Client: What chemical problem does this site on a bacterial DUF3800 domain-containing protein pose?

Consultant: It mixes greasy patches with charges of both signs, so a binder has to cover the former while accommodating the latter. The structures and outcomes I describe are computed, not measured, and real binding may differ.

Client: The target sequence is: MTVTEDKTNYFFVDEAGDPIFYDRYGDLIVGNEGCSKILILGVVRTADPKSIRHSLAGIRNHIAHDKYFQGIPSLKKSLVAFHATDDCPEIRQLVFKAITAMDIKVKIYVARKIEAVFRKKYHAKENLFYDDLVSRLFEDQLQLAPNNKIYFAVRGTRIRQKPMEEAIAKGIQKFEEKWSKKVISKIDVQPQTPSGEPCLQVVDYINWAVYRAFVRNEMRFFETIREKVGLLVDLFDAEKYPKNFYDRSSNPFDVKKISPL

The starting minibinder is: MSDFDIGSDEVLFMAQEQYLEGDVSEKKIDKQALEIIKNLSKETKIDVLKFVIGELDFQGLDEEREIVIELLKKVQ

In silico complex, binder last:
Amino acid sequence: MTVTEDKTNYFFVDEAGDPIFYDRYGDLIVGNEGCSKILILGVVRTADPKSIRHSLAGIRNHIAHDKYFQGIPSLKKSLVAFHATDDCPEIRQLVFKAITAMDIKVKIYVARKIEAVFRKKYHAKENLFYDDLVSRLFEDQLQLAPNNKIYFAVRGTRIRQKPMEEAIAKGIQKFEEKWSKKVISKIDVQPQTPSGEPCLQVVDYINWAVYRAFVRNEMRFFETIREKVGLLVDLFDAEKYPKNFYDRSSNPFDVKKISPL
Amino acid sequence: MSDFDIGSDEVLFMAQEQYLEGDVSEKKIDKQALEIIKNLSKETKIDVLKFVIGELDFQGLDEEREIVIELLKKVQ
Repeated sequence: MTVTEDKTNYFFVDEAGDPIFYDRYGDLIVGNEGCSKILILGVVRTADPKSIRHSLAGIRNHIAHDKYFQGIPSLKKSLVAFHATDDCPEIRQLVFKAITAMDIKVKIYVARKIEAVFRKKYHAKENLFYDDLVSRLFEDQLQLAPNNKIYFAVRGTRIRQKPMEEAIAKGIQKFEEKWSKKVISKIDVQPQTPSGEPCLQVVDYINWAVYRAFVRNEMRFFETIREKVGLLVDLFDAEKYPKNFYDRSSNPFDVKKISPL
Repeated sequence: MSDFDIGSDEVLFMAQEQYLEGDVSEKKIDKQALEIIKNLSKETKIDVLKFVIGELDFQGLDEEREIVIELLKKVQ
């Protein structure tokens, strides 16, 4: 038995923003209140999800027993699952600080919601738009370990396990065709709630930091976790093409480098 | 590909797929990958190497990443 046969990579996936372009009358509403100009799909890779879960549980235990947090309106939600949008600033700071100490790697796709692209490339289908990002995220990853476990955040009652498996398989197919190689790996795809899988709460925070940078020009949250983000792709930033991607060293991310939304 | 107009959505799609489908995913420094890189224009080499650096970072392939960083310095 070789060491590689026992290796498992864990991936945690969540989105920020939405793939919605039109209201019920068919009118374009991208950029209106409640309809973001971007869709973000982020993935966190780790070999040690237990350490992440333990760290978040420690924070949750702390805020549950610290009198300072008593009476904060959002506390009950934070005790169920950390969520950057809803958590108070003091809790958010604790979670961001914990993320800086985690042994994780992050990749982000930001897809600008451009109607012409949506109609031409995705045939005005929201699921094709979303699933293409999933395929791109996983195209070059799953050959690296004999076991891969992929967890997607779900909110509400909708389960997208089969569509996610198909999007991942399409990414693998592109890799196999490009390299004339076969991916030999056990791939397990599971939808999870953030409360049921705390590692998804880390993805939520990272996506939120990226969202704040793109939408509000607020870099300060991204600055706390920038060392974790190996690759950020600003898909469909036509003005910056072909340099519309960022890494930690050669082309670091900064809101000054992206085209305005 | 229509008219090579940079900034058109069609050209952007094709160019993005070219960079993402390029020889950047596995063992970026093997002999075959190096021959492909050598035949690209200088500007394209720089862009491909920068993308590869980011992918290797996410993949946790730190030694390979450092090699590509050193290659980038030589091309620039």

What about a mutant with glutamate in place of the binder's Asp5 and glutamine in place of Glu55?

Consultant: It is a predicted gain and becomes the current lead. In helix 3, Glu55 forms a salt bridge with target Lys107 but sits near the like charge of Asp140. Neutral Gln55 hydrogen-bonds to Lys107 and the Asp140 backbone, while Glu5, in helix 1, only grazes the target. Relieved repulsion may help, but the pose shifts and neither replacement is isolated.

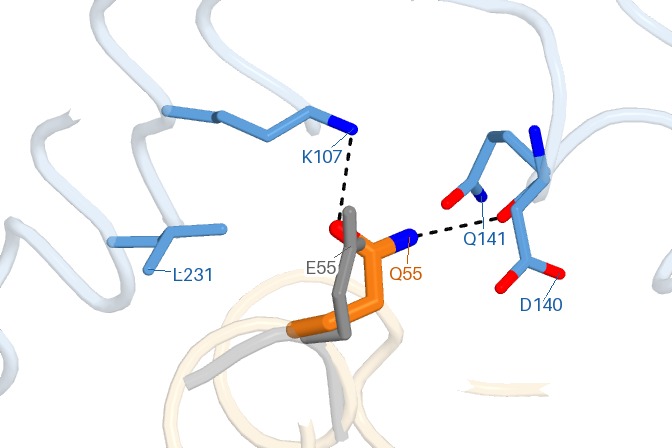
Glutamine in place of Glu55 beside target Lys107, Asp140, Gln141 and Leu231, with old side chains gray, new ones orange and target residues blue. Only one of the repeated predictions is pictured each time, with dashes for its possible hydrogen bonds; a bond that most other predictions lack is treated as absent in the text.

Client: And tyrosine in place of Arg65, in helix 4?

Consultant: That is a large predicted loss. Tyrosine keeps the hydrogen bond to target Ser249 and removes a positive charge near Arg248, which sounds helpful. However, the pose shifts and binder Lys50 leaves target Phe245, so the cost may lie elsewhere.

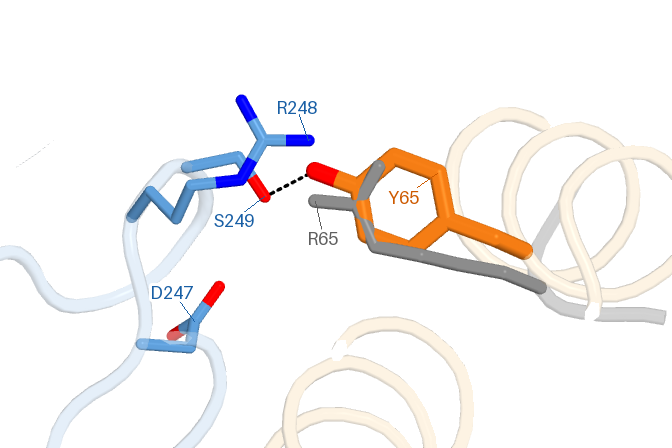
Tyrosine in place of Arg65 near target Asp247, Arg248 and Ser249.

Client: Methionine in place of Phe51, in helix 3?

Consultant: It is far superior by the score and becomes the current lead. Both side chains rest against target Leu231 and Phe245. Flexible methionine may let the binder settle differently: its Ser2 and Glu5 now hydrogen-bond to target Tyr241, and its Phe13 reaches target Phe175.

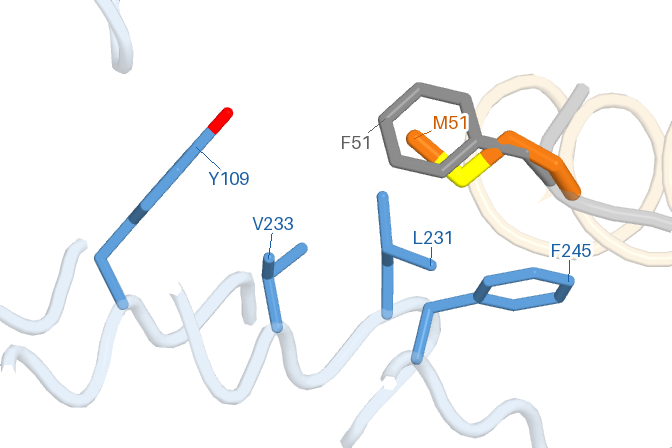
Methionine in place of Phe51 among target Tyr109, Leu231, Val233 and Phe245.

Client: How about tryptophan in place of Phe58 and lysine in place of Gln59, further along that helix?

Consultant: The mutant underperforms badly in silico, with no reliable placement. Phe58 normally nestles among target Phe11, Val43, Arg45 and the Lys105 to Lys107 strand. Gln59 hydrogen-bonds to the backbone of target Asp140 and leans on Leu144. Tryptophan may be too bulky, though either replacement could be responsible.

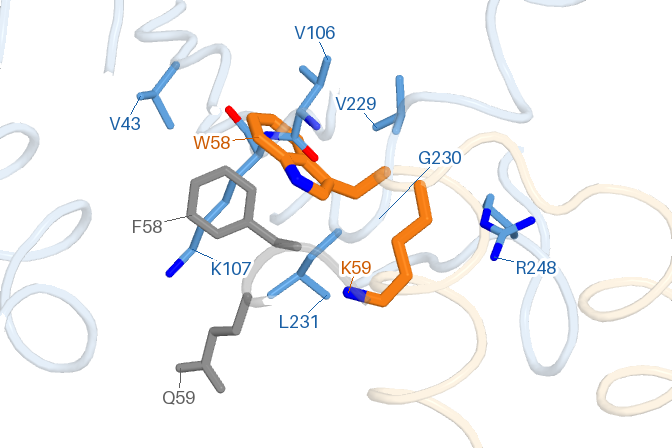
Tryptophan and lysine in place of Phe58 and Gln59, overlaid on the earlier pose near target Val43, Lys107 and Leu231.

Client: Isoleucine in place of Val24, in a loop, with lysine in place of Ile69, in helix 4?

Consultant: A large predicted loss follows, and the binder sits differently. Position 24 has no steady contact either way, and Ile69 merely brushes target Ser249, which lysine does not. These contacts explain little.

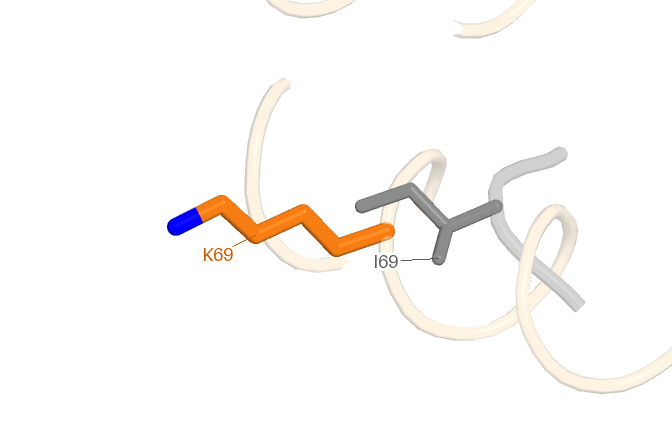
Lysine in place of Ile69, with the old binder overlaid on the new pose and no target residue close enough to draw.

Client: What if isoleucine in place of Val24 accompanies tyrosine in place of Arg65?

Consultant: That pair is far inferior by the score. Tyr65 keeps the bond to target Ser249, and Ile24 stays off the interface. The pose shifts, with binder Ser2 losing target Tyr241 and binder Phe4 losing Pro242 and Phe245. Loosening that end of the binder could be the cost.

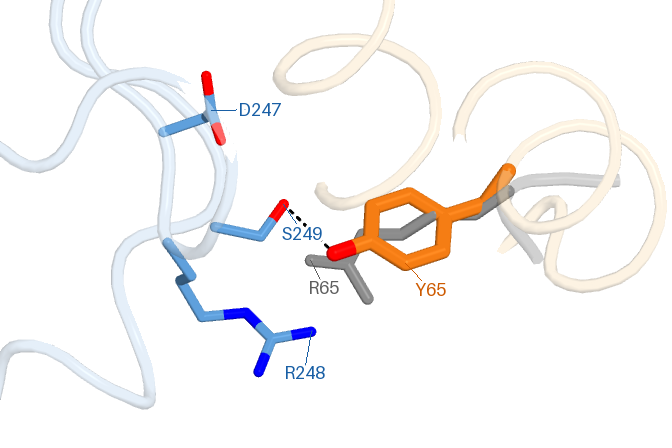
Tyrosine in place of Arg65 beside target Asp247, Arg248 and Ser249.

Client: Glycine in place of Leu20, in helix 1, and serine in place of Arg65?

Consultant: It is a heavy predicted loss, leaving no trustworthy pose. Leu20 covers target Leu144, and Arg65 bonds to target Ser249. Glycine removes that greasy cover and tends to weaken helices, but serine may contribute too.

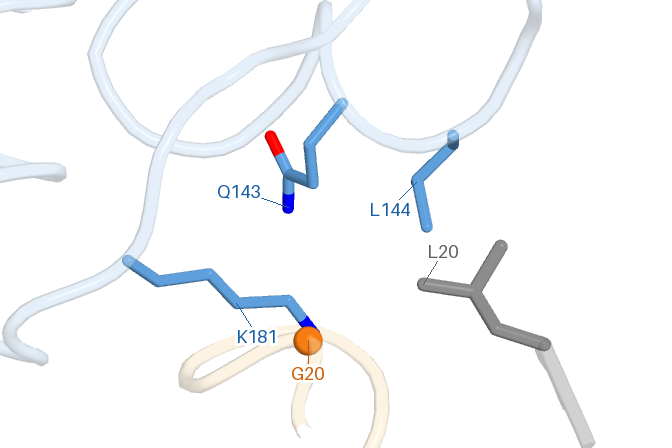
Glycine in place of Leu20, overlaid on the earlier pose near target Gln143, Leu144 and Lys181.

Client: Valine in place of Ser8, in helix 1, with tyrosine in place of Arg65?

Consultant: This mutant outperforms in silico, and both replacements enter the current lead. Tyr65 now hydrogen-bonds to target Arg248 instead of Ser249, and binder Glu43 gains contact with target Lys243. Neither serine nor valine at position 8 steadily touches the target. Given tyrosine's earlier losses, its effect seems to depend on context.

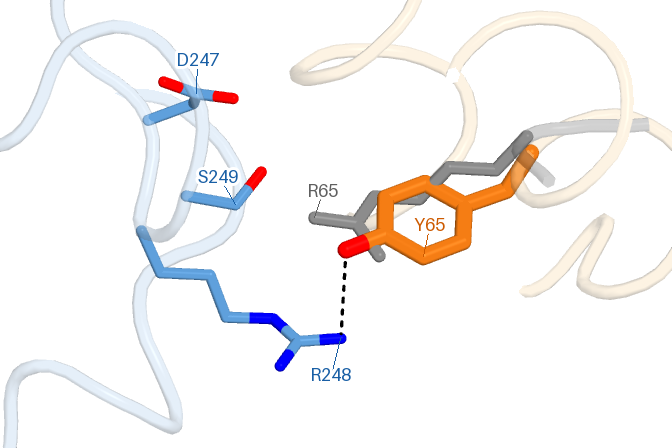
Tyrosine in place of Arg65 alongside target Asp247, Arg248 and Ser249.

Client: Tryptophan in place of Phe13 and valine in place of Leu20, both in helix 1?

Consultant: Together they are much inferior by the score. Tryptophan keeps phenylalanine's contacts with target Phe175, Trp179 and Lys181, while the shorter valine hardly reaches Leu144. Lost coverage is a plausible cause, though tryptophan's bulk cannot be excluded.

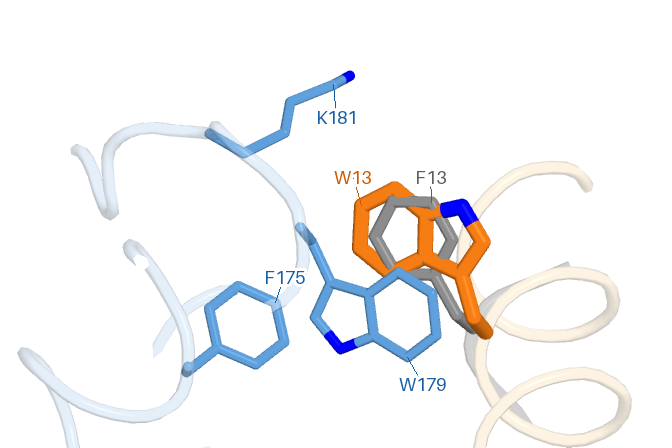
Tryptophan in place of Phe13 against target Phe175, Trp179 and Lys181.

Client: Suppose we restore aspartate in place of Glu5 and arginine in place of Tyr65?

Consultant: The score is essentially unchanged, and the current lead stays. Either acid hydrogen-bonds to target Tyr241. Arg65 trades tyrosine's bond to target Arg248 for one to Ser249, despite the nearby like charge. Neither Glu5 nor Tyr65 looks essential.

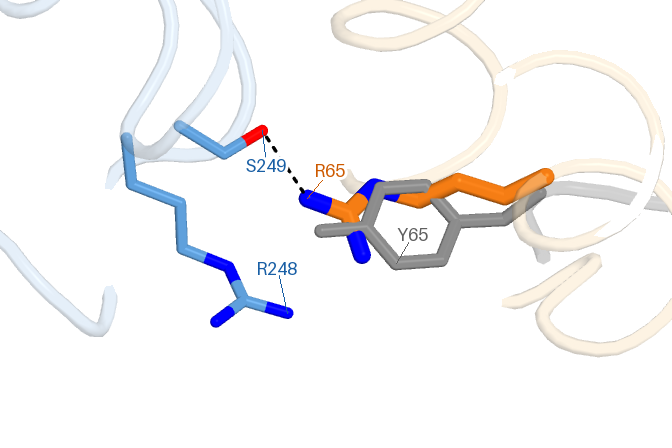
Arginine in place of Tyr65 near target Arg248 and Ser249.

Client: Aspartate in place of Glu10, in helix 1?

Consultant: That alone gives a large predicted loss. Glu10 only skims target Trp179, and aspartate has no steady contact. Binder Ser2 and Phe4 also lose their hold around target Tyr241, Pro242 and Phe245. Aspartate favors helices less than glutamate does, so it may unsettle this segment.

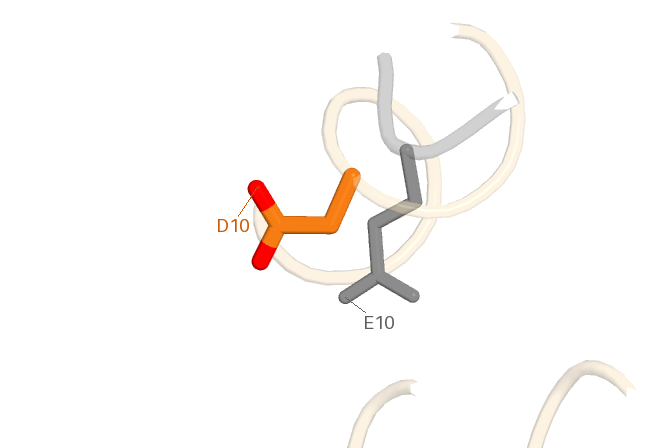
Aspartate in place of Glu10, with the old binder overlaid on the new pose and no target residue near enough to show.

Client: And going back to phenylalanine in place of Met51 and glutamate in place of Gln55?

Consultant: It performs about equally in silico, so the current lead stands. Phe51 keeps target Leu231 and Phe245 and adds Val233. Glu55 regains both its salt bridge to target Lys107 and its proximity to Asp140. The effects may cancel, or the earlier advantages may matter less in this background.

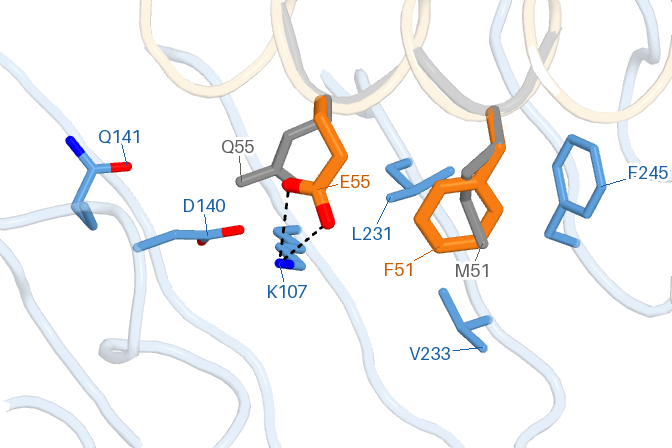
Phenylalanine and glutamate in place of Met51 and Gln55, near target Lys107, Asp140, Leu231, Val233 and Phe245.

Client: Asparagine in place of Leu12, in helix 1, and glutamine in place of Tyr65?

Consultant: The mutant severely underperforms in silico and cannot be placed with confidence. Leu12 makes only glancing contact with target Asp140, and Tyr65 bonds to target Arg248. Losing leucine might disturb the binder's own fold, but the contacts do not settle it.

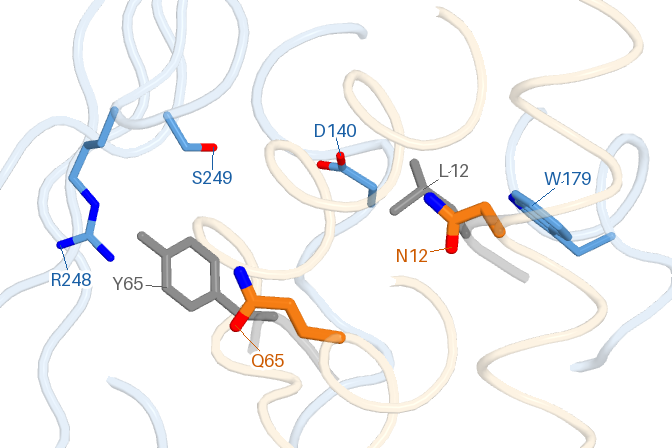
Asparagine and glutamine in place of Leu12 and Tyr65, with target Asp140, Trp179, Arg248 and Ser249.

Client: Asparagine in place of Gln59 and arginine in place of Gly60, in the adjoining loop?

Consultant: The predicted loss is large, with no dependable pose. Asparagine may be too short for glutamine's bond to the backbone of target Asp140. Gly60 lies just beside target Arg45, where arginine would add bulk and like charge.

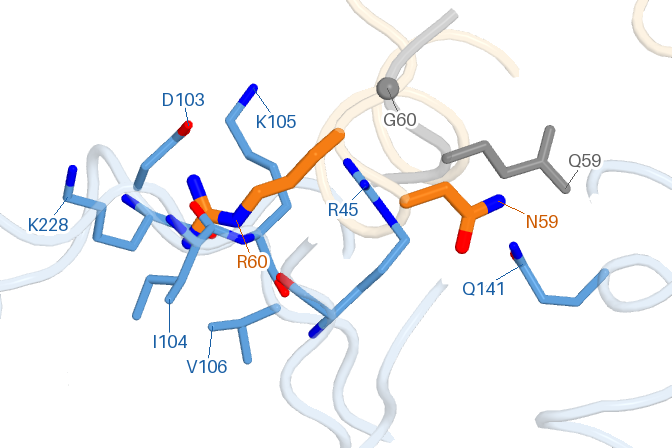
Asparagine and arginine in place of Gln59 and Gly60, overlaid on the earlier pose near target Arg45, Lys105 and Gln141.

Client: Glutamate in place of Lys50, in helix 3, and isoleucine in place of Phe58?

Consultant: By the score it is far inferior, and its placement is uncertain. Lys50 lies against target Phe245 and Ser250, and glutamate shortens that side chain and reverses its charge. Branched isoleucine may also fit poorly where the flat ring meets target Phe11 and Val43.

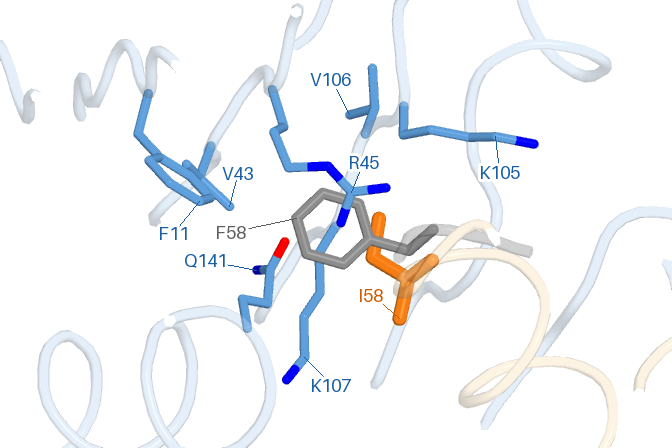
Isoleucine in place of Phe58 among target Phe11, Val43, Arg45 and Lys105 to Lys107.

Client: Tyrosine in place of Phe4, in helix 1, with arginine in place of Gln59?

Consultant: It underperforms sharply in silico, without a convincing pose. Phe4 rests on target Tyr241, Pro242 and Phe245, where an added hydroxyl might not fit. Arginine brings extra length and charge to glutamine's spot beside target Asp140 and Leu144. Either could be at fault.

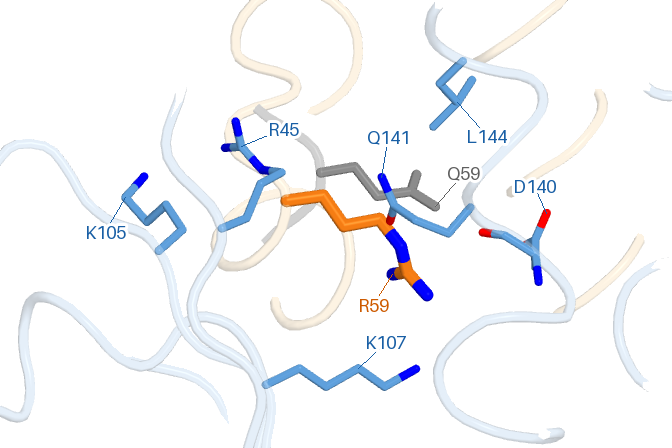
Arginine in place of Gln59, overlaid on the earlier pose near target Arg45, Lys107, Asp140 and Leu144.

Client: What about just glutamate in place of Gln59?

Consultant: Again the predicted loss is large and no pose is credible. Glutamate has nearly the same shape, but cannot donate a hydrogen bond to the backbone of target Asp140, and it brings a like charge. Together with the lysine, asparagine and arginine mutants, this suggests the spot needs a neutral donor of glutamine's length.

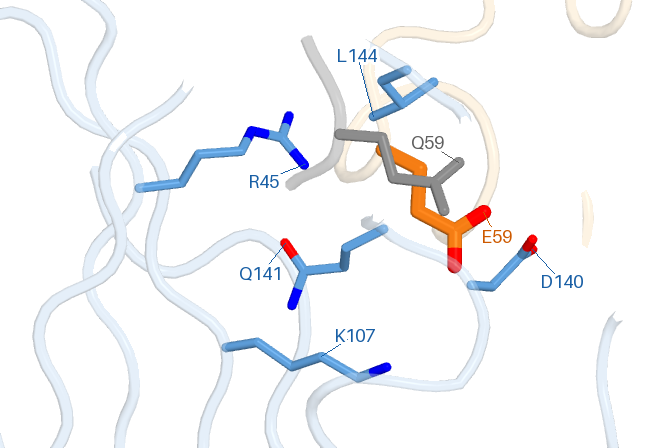
Glutamate in place of Gln59 near target Arg45, Lys107, Asp140, Gln141 and Leu144.

Client: Threonine in place of Phe13 and methionine in place of Asp47, in helix 3?

Consultant: That mutant is inferior by the score. Threonine keeps target Trp179 but loses Phe175 and Lys181. Methionine adds contact with target Pro242 and Phe245 but forfeits the salt bridge to Lys243. The new packing apparently does not compensate.

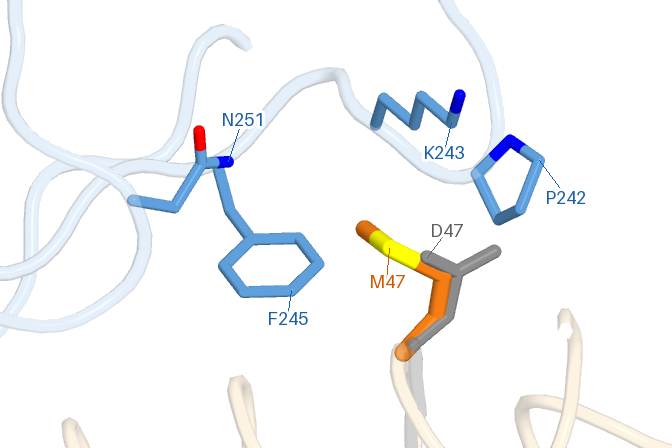
Methionine in place of Asp47 beside target Pro242, Lys243, Phe245 and Asn251.

Client: Which design is best overall?

Consultant: The current lead, carrying Glu5, Val8, Met51, Gln55 and Tyr65. It is far superior to the start by the score, with a confidently predicted interface.

Its sequence is: MSDFEIGVDEVLFMAQEQYLEGDVSEKKIDKQALEIIKNLSKETKIDVLKMVIGQLDFQGLDEEYEIVIELLKKVQ

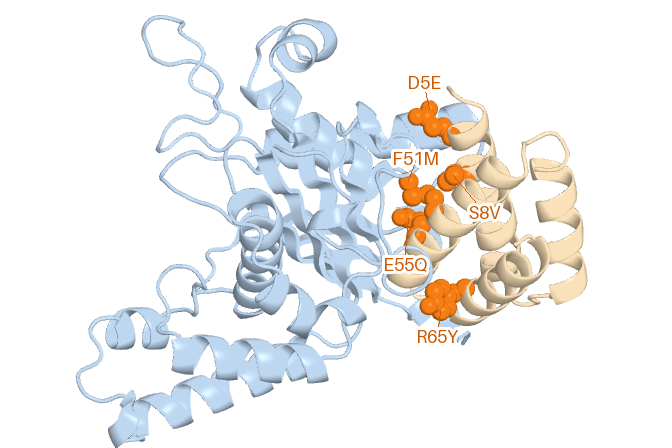
The whole final complex, with the target pale blue, the binder pale orange and side chains differing from the start as orange spheres.

Client: So what does this target want?

Consultant: The predictions favor binder Phe58 in the pocket by target Phe11 and Val43, and neutral Gln59 against the Asp140 backbone. They favor substantial hydrophobic side chains at binder positions 4, 13, 20 and 51, covering target Tyr241, Trp179, Leu144 and Leu231, respectively. Around these, binder Lys50 rests on target Phe245, acidic Asp47 pairs with target Lys243, and acidic Asp57 with target Lys105 and Arg248. Much of this evidence comes from paired replacements or contacts alone.

Binder positions 5, 51, 55 and 65 allow some choice, depending on context. The predictions argue against charge or a shorter chain at position 59, reshaping the ring at 58, shrinking 13 or 20, and assuming that a peripheral residue such as Glu10 is free to change.